A binder at this site on the ribonuclease VapC, from Actinomycetes, faced a problem of mixed chemistry. Hydrophobic side chains on the helices lay among arginines and a strongly acidic loop, so covering the nonpolar surface risked stripping water from charges without offering them a partner. The binder was a nanobody, numbered here sequentially along its chain, as is the target, rather than by an antibody scheme. All structures and binding effects were computed, and none was tested experimentally.

Target sequence: MIALDASVLIAVLRSADPHHDAALGVFERDDEFVAHTLTLAEVLTGAVRTGQDQELVDLFTRLGIQELGRLENEALRLARLRAETPLKLPDCCVLLAAESQLAALATFDARLAATAAGRGVSVIGG

Starting nanobody: QVQLVESGGGLVQAGGSLRLSCAASGSISSIIVMGWYRQAPGKQRELVAAIRSSSRTKYADSVKGRFTLSRDNAKNTVYLQMNSLKPEDTAVYYCNVGLRDDYWGQGTQVTVSS

This is the structural model for those sequences.
């Protein structure tokens, strides 16, 4: 299982993104994908503004991306991550998704990658 | 620019089988998922099946166990084997590829008579 950061989703959707080919490589893996609700909302915001939101939701379904809904004690778990790491809350959501699902974490954000690795999470990208 | 060539539709009796194929060509840098949608008269287009380059598949509940989607990555071609066809499967079937809905086939008619 692979937990997805917004940077990976954005990169795969934009052919001019410098990480586009690396993002394609993430989705070519023989694995399942998960993303936190807030991560998906972040990516969907632009599509809503352009009226392309349903197209993008349909694409997430075809890619097999599972939305990770509210976890037990989620507020406290996020607060602990925010207090114990240099990450801001959006990246804490990605890390929580990876840790709670015992998943690898895919990101192109260097701070999130380093923090996840330091906590024993396998990182894809970096 | 991606071009899609669909084939294999037609008229078949209920309980029969058809095999649809879709071959993708052109600028194929984003083909990590391919699939089939269908649209019956007066209904919204719906996902039937999708397959990733890893060969992982997703099926609509209405077709699970009856339809099988497979992929030949060397040919950028997907095959939809449709078994135990029902009148409810009557629709235009559209191939879709890539990360955007901009790459659609022209559609192939599947008609299942009772």
């Amino acid at each position: 299982m692979i937990a997805l950061d917004a940077s990976v989703l954005i990169a795969v959707l934009r052919s001019a993104d410098p990480h586009h080919d690396a993002a394609l490589g993430v989705f070519e893996r023989d694995d399942e994908f998960v993303a936190h609700t807030l991560t998906l909302a972040e990516v969907l915001t632009g599509a809503v503004r352009t009226g392309q939101d349903q197209e993008l939701v349909d694409l997430f379904t075809r890619l097999g991306i599972q939305e990770l809904g509210r976890l037990e004690n989620e507020a406290l778990r996020l607060a602990r991550l925010r207090a114990e790491t240099p990450l801001k809350l959006p990246d804490c959501c990605v890390l929580l998704a990876a840790e709670s699902q015992l998943a690898a974490l895919a990101t192109f954000d260097a701070r999130l990658a380093a923090t996840a690795a330091g906590r024993g999470v396998s990182v894809i990208g970096g | 620019q991606v071009q899609l060539v669909e084939s294999g539709g037609g008229l078949v009796q209920a309980g029969g089988s058809l095999r649809l194929s879709c071959a993708a060509s052109g600028s194929i840098s984003s083909i990590i998922v391919m699939g089939w949608y269908r649209q019956a008269p007066g209904k919204q287009r719906e996902l039937v099946a999708a397959i990733r380059s890893s060969s992982r598949t997703k099926y609509a509940d209405s077709v699970k166990g009856r339809f099988t989607l497979s992929r030949d990555n060397a040919k950028n071609t997907v095959y939809l084997q449709m078994n135990s066809l029902k009148p409810e499967d009557t629709a235009v079937y559209y191939c879709n590829v890539g990360l955007r809905d901009d790459y659609w086939g022209q559609g192939t008619q599947v008609t299942v008579s009772s």

Each trial mutated the nanobody's parent sequence, meaning the best design up to that point. The first introduced R52Y/L99A. R52, in CDR2, had hydrogen-bonded to the backbone of target R29 and D31 and lain against target F33 and L63, while L99, in CDR3, touched target V12 and L59. Versus the parent sequence, the variant was predicted to be a far weaker binder. It had no reliable placement, possibly because tyrosine could not reproduce arginine's several hydrogen bonds.

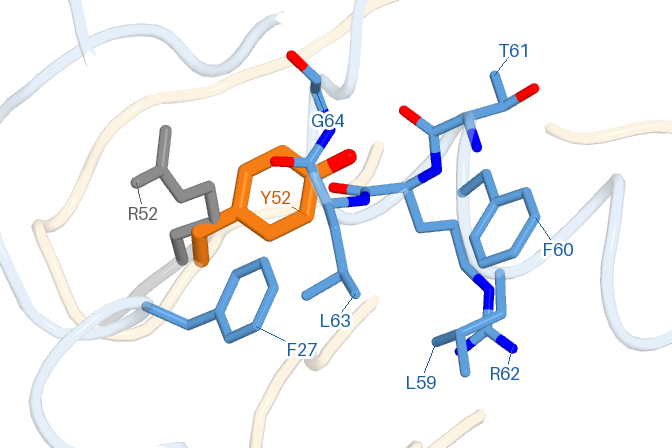
R52Y overlaid on the parent pose near target F27, R62 and L63, with the old side chain gray, the new one orange and target residues blue. Throughout, dashed lines are the polar contacts of just the one model drawn; a bond that most other predictions lack is treated as absent in the text.

The second trial combined I32F/R52S, again replacing the arginine and also changing a CDR1 isoleucine that rested on target L24, F27, E28 and L63. In the models, this variant seemed to bind far less strongly than the parent sequence. Its orientation was uncertain; serine's short reach or phenylalanine's bulk could have been responsible.

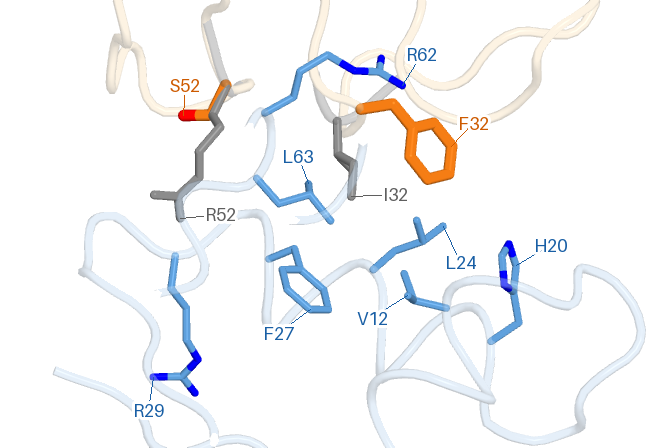
I32F/R52S overlaid on the parent pose near target L24, F27, R29 and L63.

S29I/I32F paired the same phenylalanine with a mutation at S29, which had only grazed target L24. The prediction was much poorer binding. No dependable pose emerged even with R52 intact, hinting that one or both larger side chains crowded CDR1.

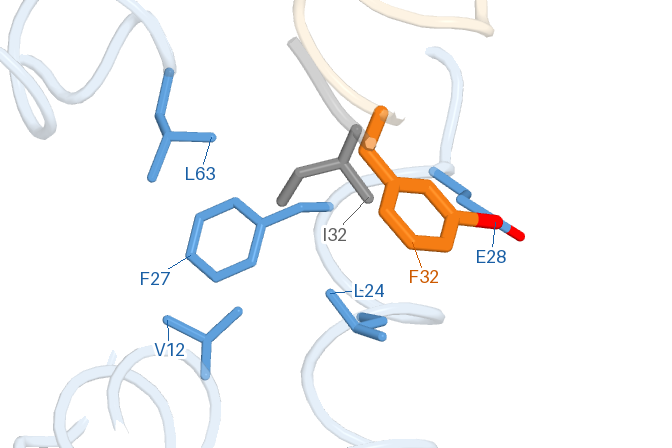
I32F beside target L24, F27, E28 and L63.

D101V replaced a CDR3 aspartate that had no lasting target contact. It was expected to leave binding about as it was. The valine met target E55 and binder L99 gained contact with target L63, but these additions apparently mattered little, and the mutation was not kept.

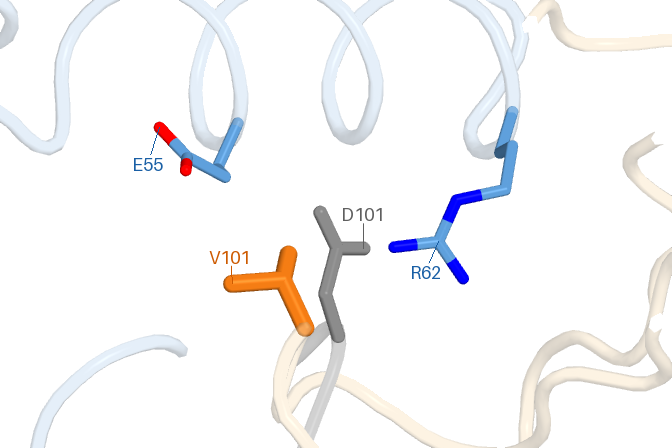
D101V near target E55 and R62.

A50E changed an alanine lying against target R62. The variant was probably a much weaker binder than the parent sequence, according to the models. A salt bridge might have seemed possible, yet no credible complex formed. Binder V33, Y37, L47 and N96 already surrounded that arginine, probably leaving too little room for glutamate.

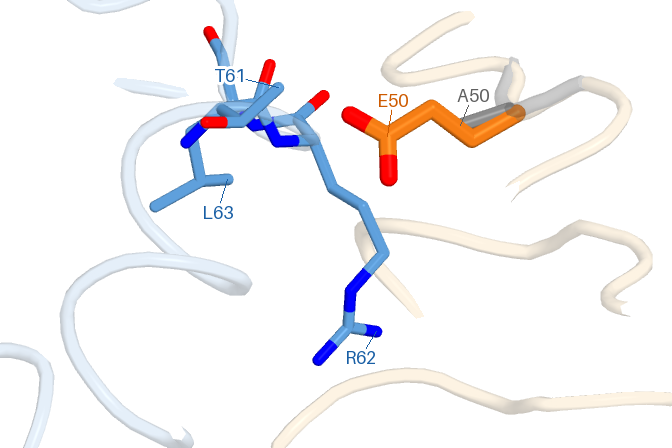
A50E overlaid on the parent pose beside target T61, R62 and L63.

V33D/R52F altered the valine touching target R62 and L63 and the arginine bonded to the target's acidic loop. The modelled variant appeared to bind far less strongly, and it lacked a well-defined pose. Aspartate would have put a charge against leucine, while phenylalanine could donate no side-chain hydrogen bonds.

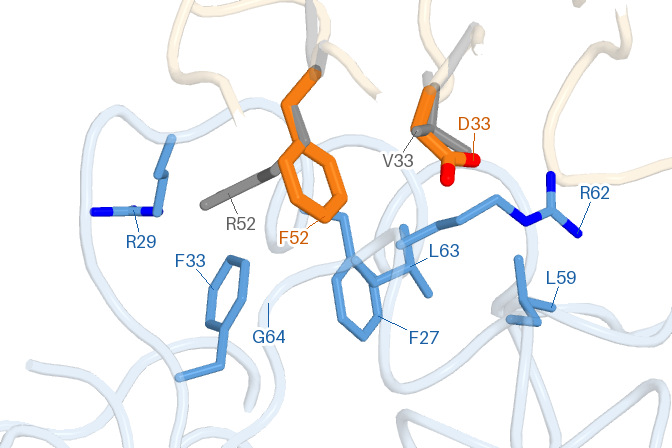
V33D/R52F overlaid on the parent pose near target F27, F33, R62 and L63.

The next trial was R56T/N96Q. R56 had contacted target D30 and D31, forming a salt bridge with D30, and N96 had hydrogen-bonded to target R62. The computed result was poorer binding. Q96 kept its hydrogen bond whereas T56 only brushed target D30, making the lost salt bridge the likelier cause.

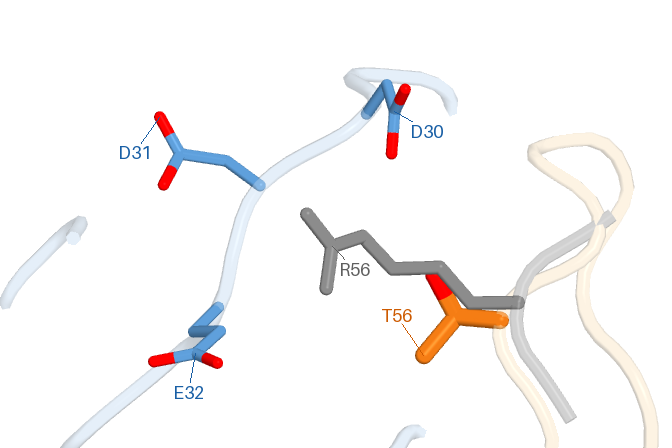
R56T beside target D30, D31 and E32.

S54A/L99K changed a serine resting against target D30 and the leucine on target V12 and L59. It was expected to weaken binding greatly. A54 lost steady contact and K99 merely skimmed target L13 and L59. Binder S55 gained a hydrogen bond to target D30, but binder I32 left target E28 and the G98 backbone lost its bond to target R62. A charged lysine may have suited the leucine-rich surface poorly.

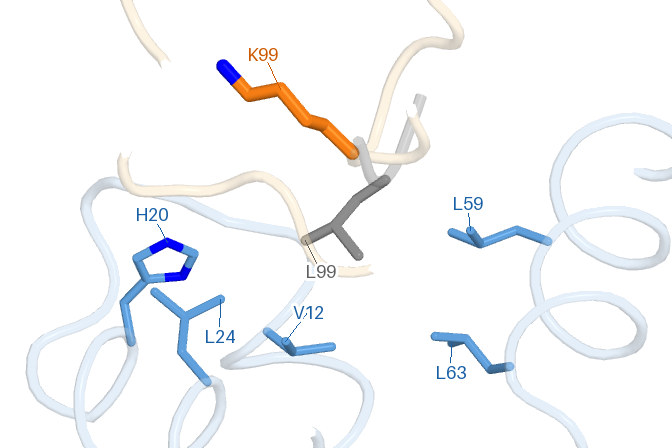
L99K near target V12, L59 and L63.

S30M/R56E mutated a serine without steady contacts and the arginine paired with target D30. Against the parent sequence, the variant was predicted to be much the weaker binder. It could not be placed with confidence, plausibly because the acidic loop repelled glutamate.

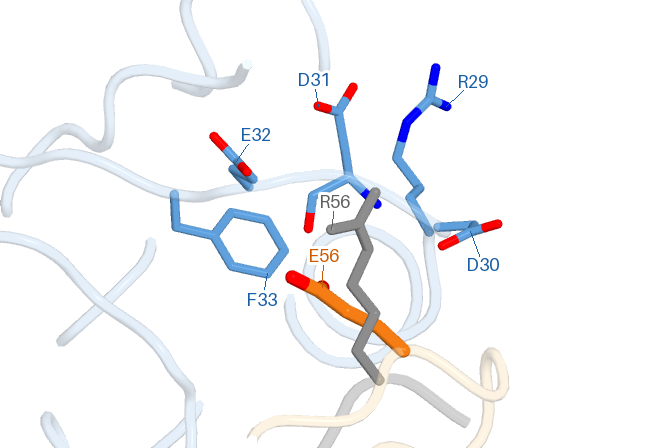
R56E beside target D30, D31 and E32.

I32W/V33A changed two neighbors that together covered target L24, F27, E28, R62 and L63. The models suggested far weaker binding and offered no trustworthy pose. Tryptophan may have overfilled one space while alanine left another empty.

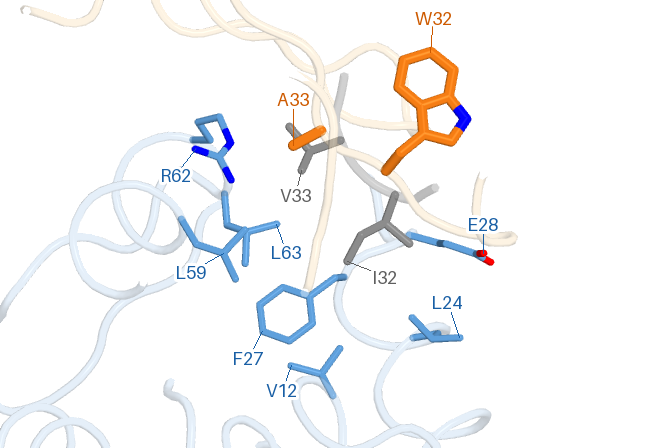
I32W/V33A near target L24, F27, R62 and L63.

S29W/S54Q replaced the serines beside target L24 and D30, respectively. The predicted outcome was much poorer binding. With no settled complex, the contacts offered no explanation.

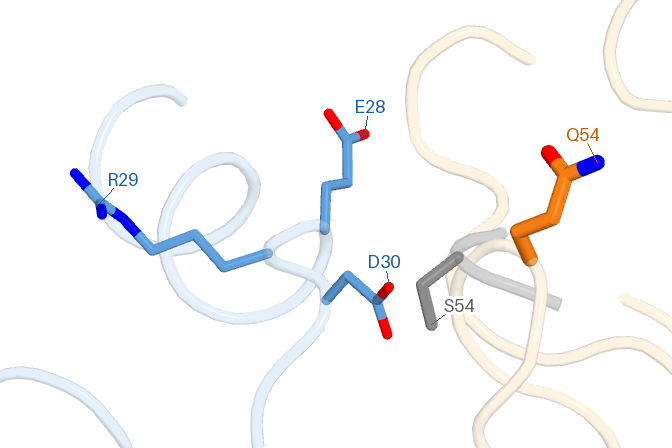
S54Q near target E28, R29 and D30.

S29Y/S54Y put tyrosines at those same two sites, beside target L24 and D30. This was expected to weaken binding severely. The placement was again unreliable, suggesting that at least one position lacked room for a large side chain.

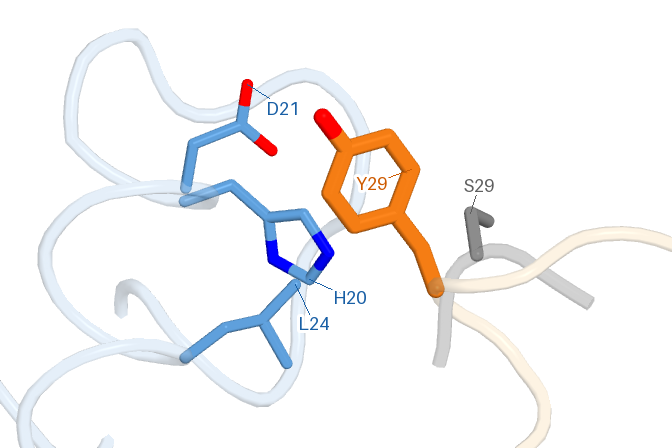
S29Y overlaid on the parent pose near target H20, D21 and L24.

R52M/S53N changed the loop-binding arginine and a serine in slight contact with target E28. The variant was probably a far weaker binder than the parent sequence, by prediction. No convincing pose resulted. Methionine kept much of arginine's length, which hinted that nonpolar reach alone was insufficient.

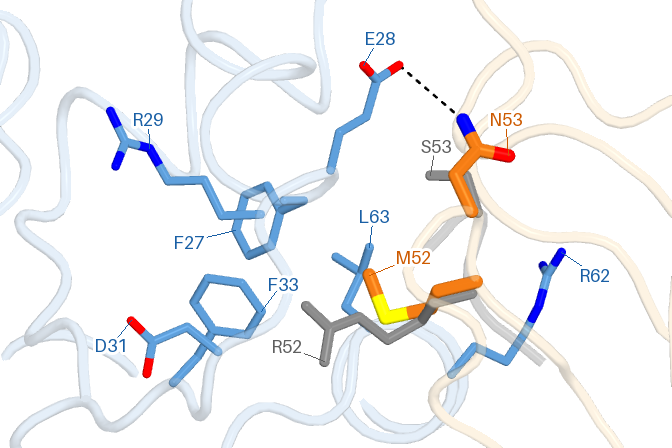
R52M/S53N near target E28, R29, D31 and F33.

K58N replaced a lysine lying against target T61. The modelled variant seemed to bind more strongly and became the parent sequence. N58 hydrogen-bonded to the backbone of target T61, so a short amide probably served better here than a long, flexible cation.

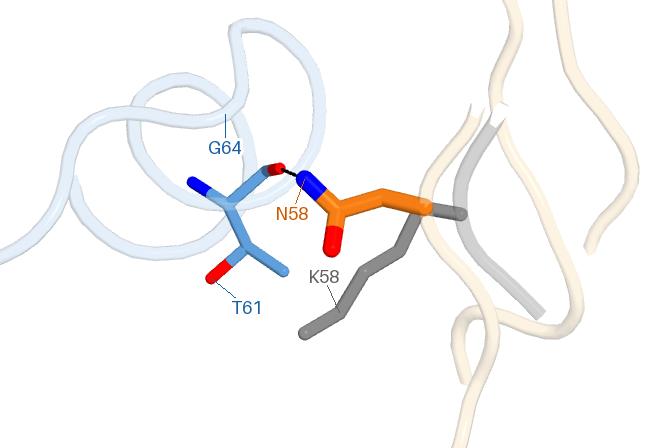
K58N beside target T61 and G64.

I32L/L99G followed. In the new parent sequence, I32 touched target L24, F27 and E28, and L99 touched target V12 and L59. The prediction was improved binding, and both mutations were carried forward. L32 now lay against target V12 and L63, while G99 only grazed target L13 and L59. Binder S30 and R100 gained hydrogen bonds to target H20 and S15, respectively, although binder L47 left target T61 and G98 lost its backbone bond to target R62. Leucine may have taken over the contact with V12 as glycine let CDR3 resettle, but neither was tested alone.

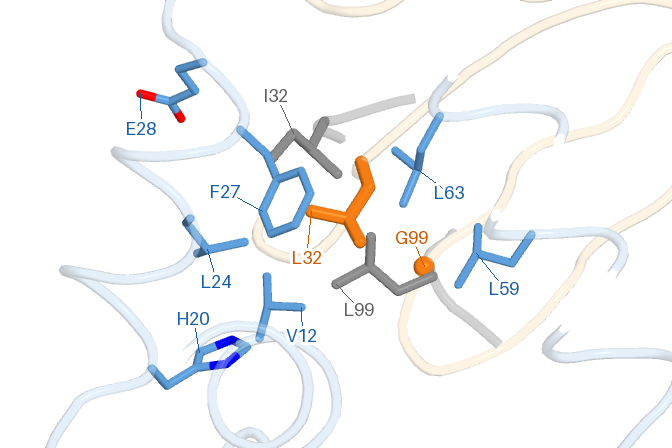
I32L/L99G near target V12, F27, L59 and L63.

R52I/G99M altered that lightly contacting glycine and the arginine, which now bonded to the backbone of target F27, R29 and D31. It was expected to weaken binding sharply and was discarded. The pose became uncertain, as with every replacement of R52, pointing to the missing hydrogen bonds, although a second mutation always accompanied their loss.

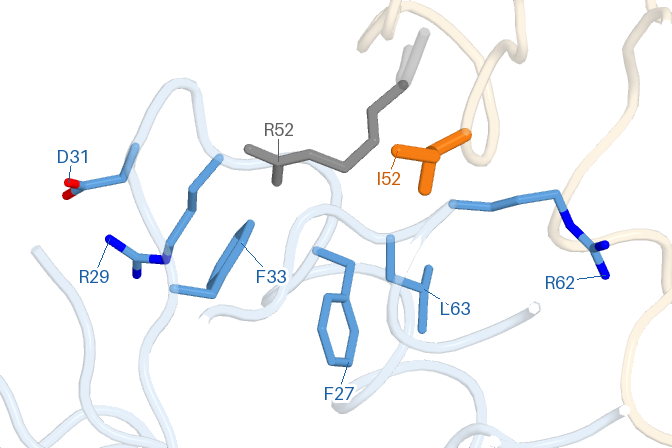
R52I near target F27, R29, D31 and F33.

I28T/R100E changed an isoleucine without steady contacts and an arginine that touched target L13 and hydrogen-bonded to target S15. Versus the parent sequence, the variant was predicted to be the stronger binder, and it was retained. T28 remained uninvolved, whereas E100 contacted target L13 and R14 and bonded to both the backbone and side chain of target S15. An acid probably suited the neighborhood of R14 better, though a contribution from T28 could not be excluded.

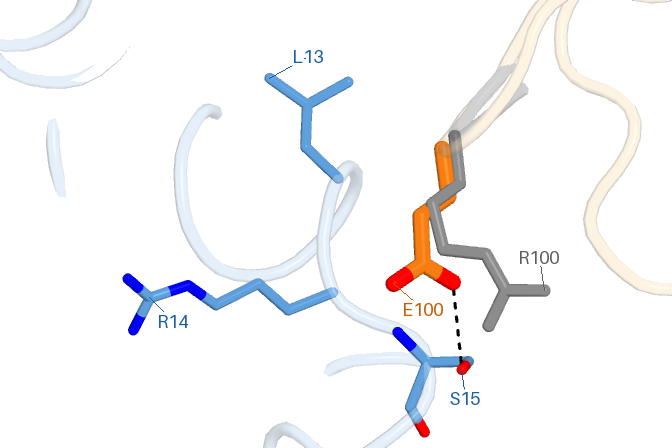
R100E beside target L13, R14 and S15.

The best design overall thus carried I28T/I32L/K58N/L99G/R100E. It was predicted to bind far better than the starting nanobody, with a confidently modelled interface.

Final nanobody: QVQLVESGGGLVQAGGSLRLSCAASGSTSSILVMGWYRQAPGKQRELVAAIRSSSRTNYADSVKGRFTLSRDNAKNTVYLQMNSLKPEDTAVYYCNVGGEDDYWGQGTQVTVSS

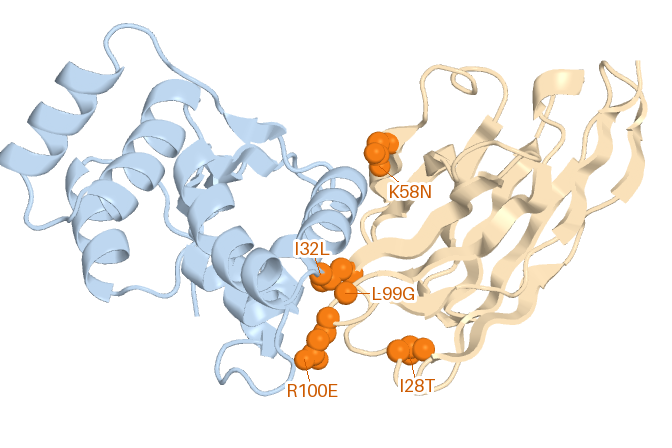
The final complex, with the target pale blue, the binder pale orange and the side chains that differ from the start as orange spheres.

Taken together, the predictions favored a binder that enclosed target R62, with small or nonpolar residues at V33, L47 and A50, hydrogen bonds from Y37 and N96, and a salt bridge from D102. The target's acidic loop was best met by binder R52 bonding to its backbone, R56 pairing with target D30, and a small serine at 54. The patch of target V12, F27 and L63 suited leucine at binder position 32, alongside glycine at 99. At the margins, binder S30, N58 and E100 supplied hydrogen bonds to target H20, T61 and S15, respectively. The predictions disfavored glutamate at 50 and, on evidence from paired mutations only, replacing R52 or R56, placing aromatic rings at 32, enlarging S29 or S54, and putting aspartate at 33 or lysine at 99.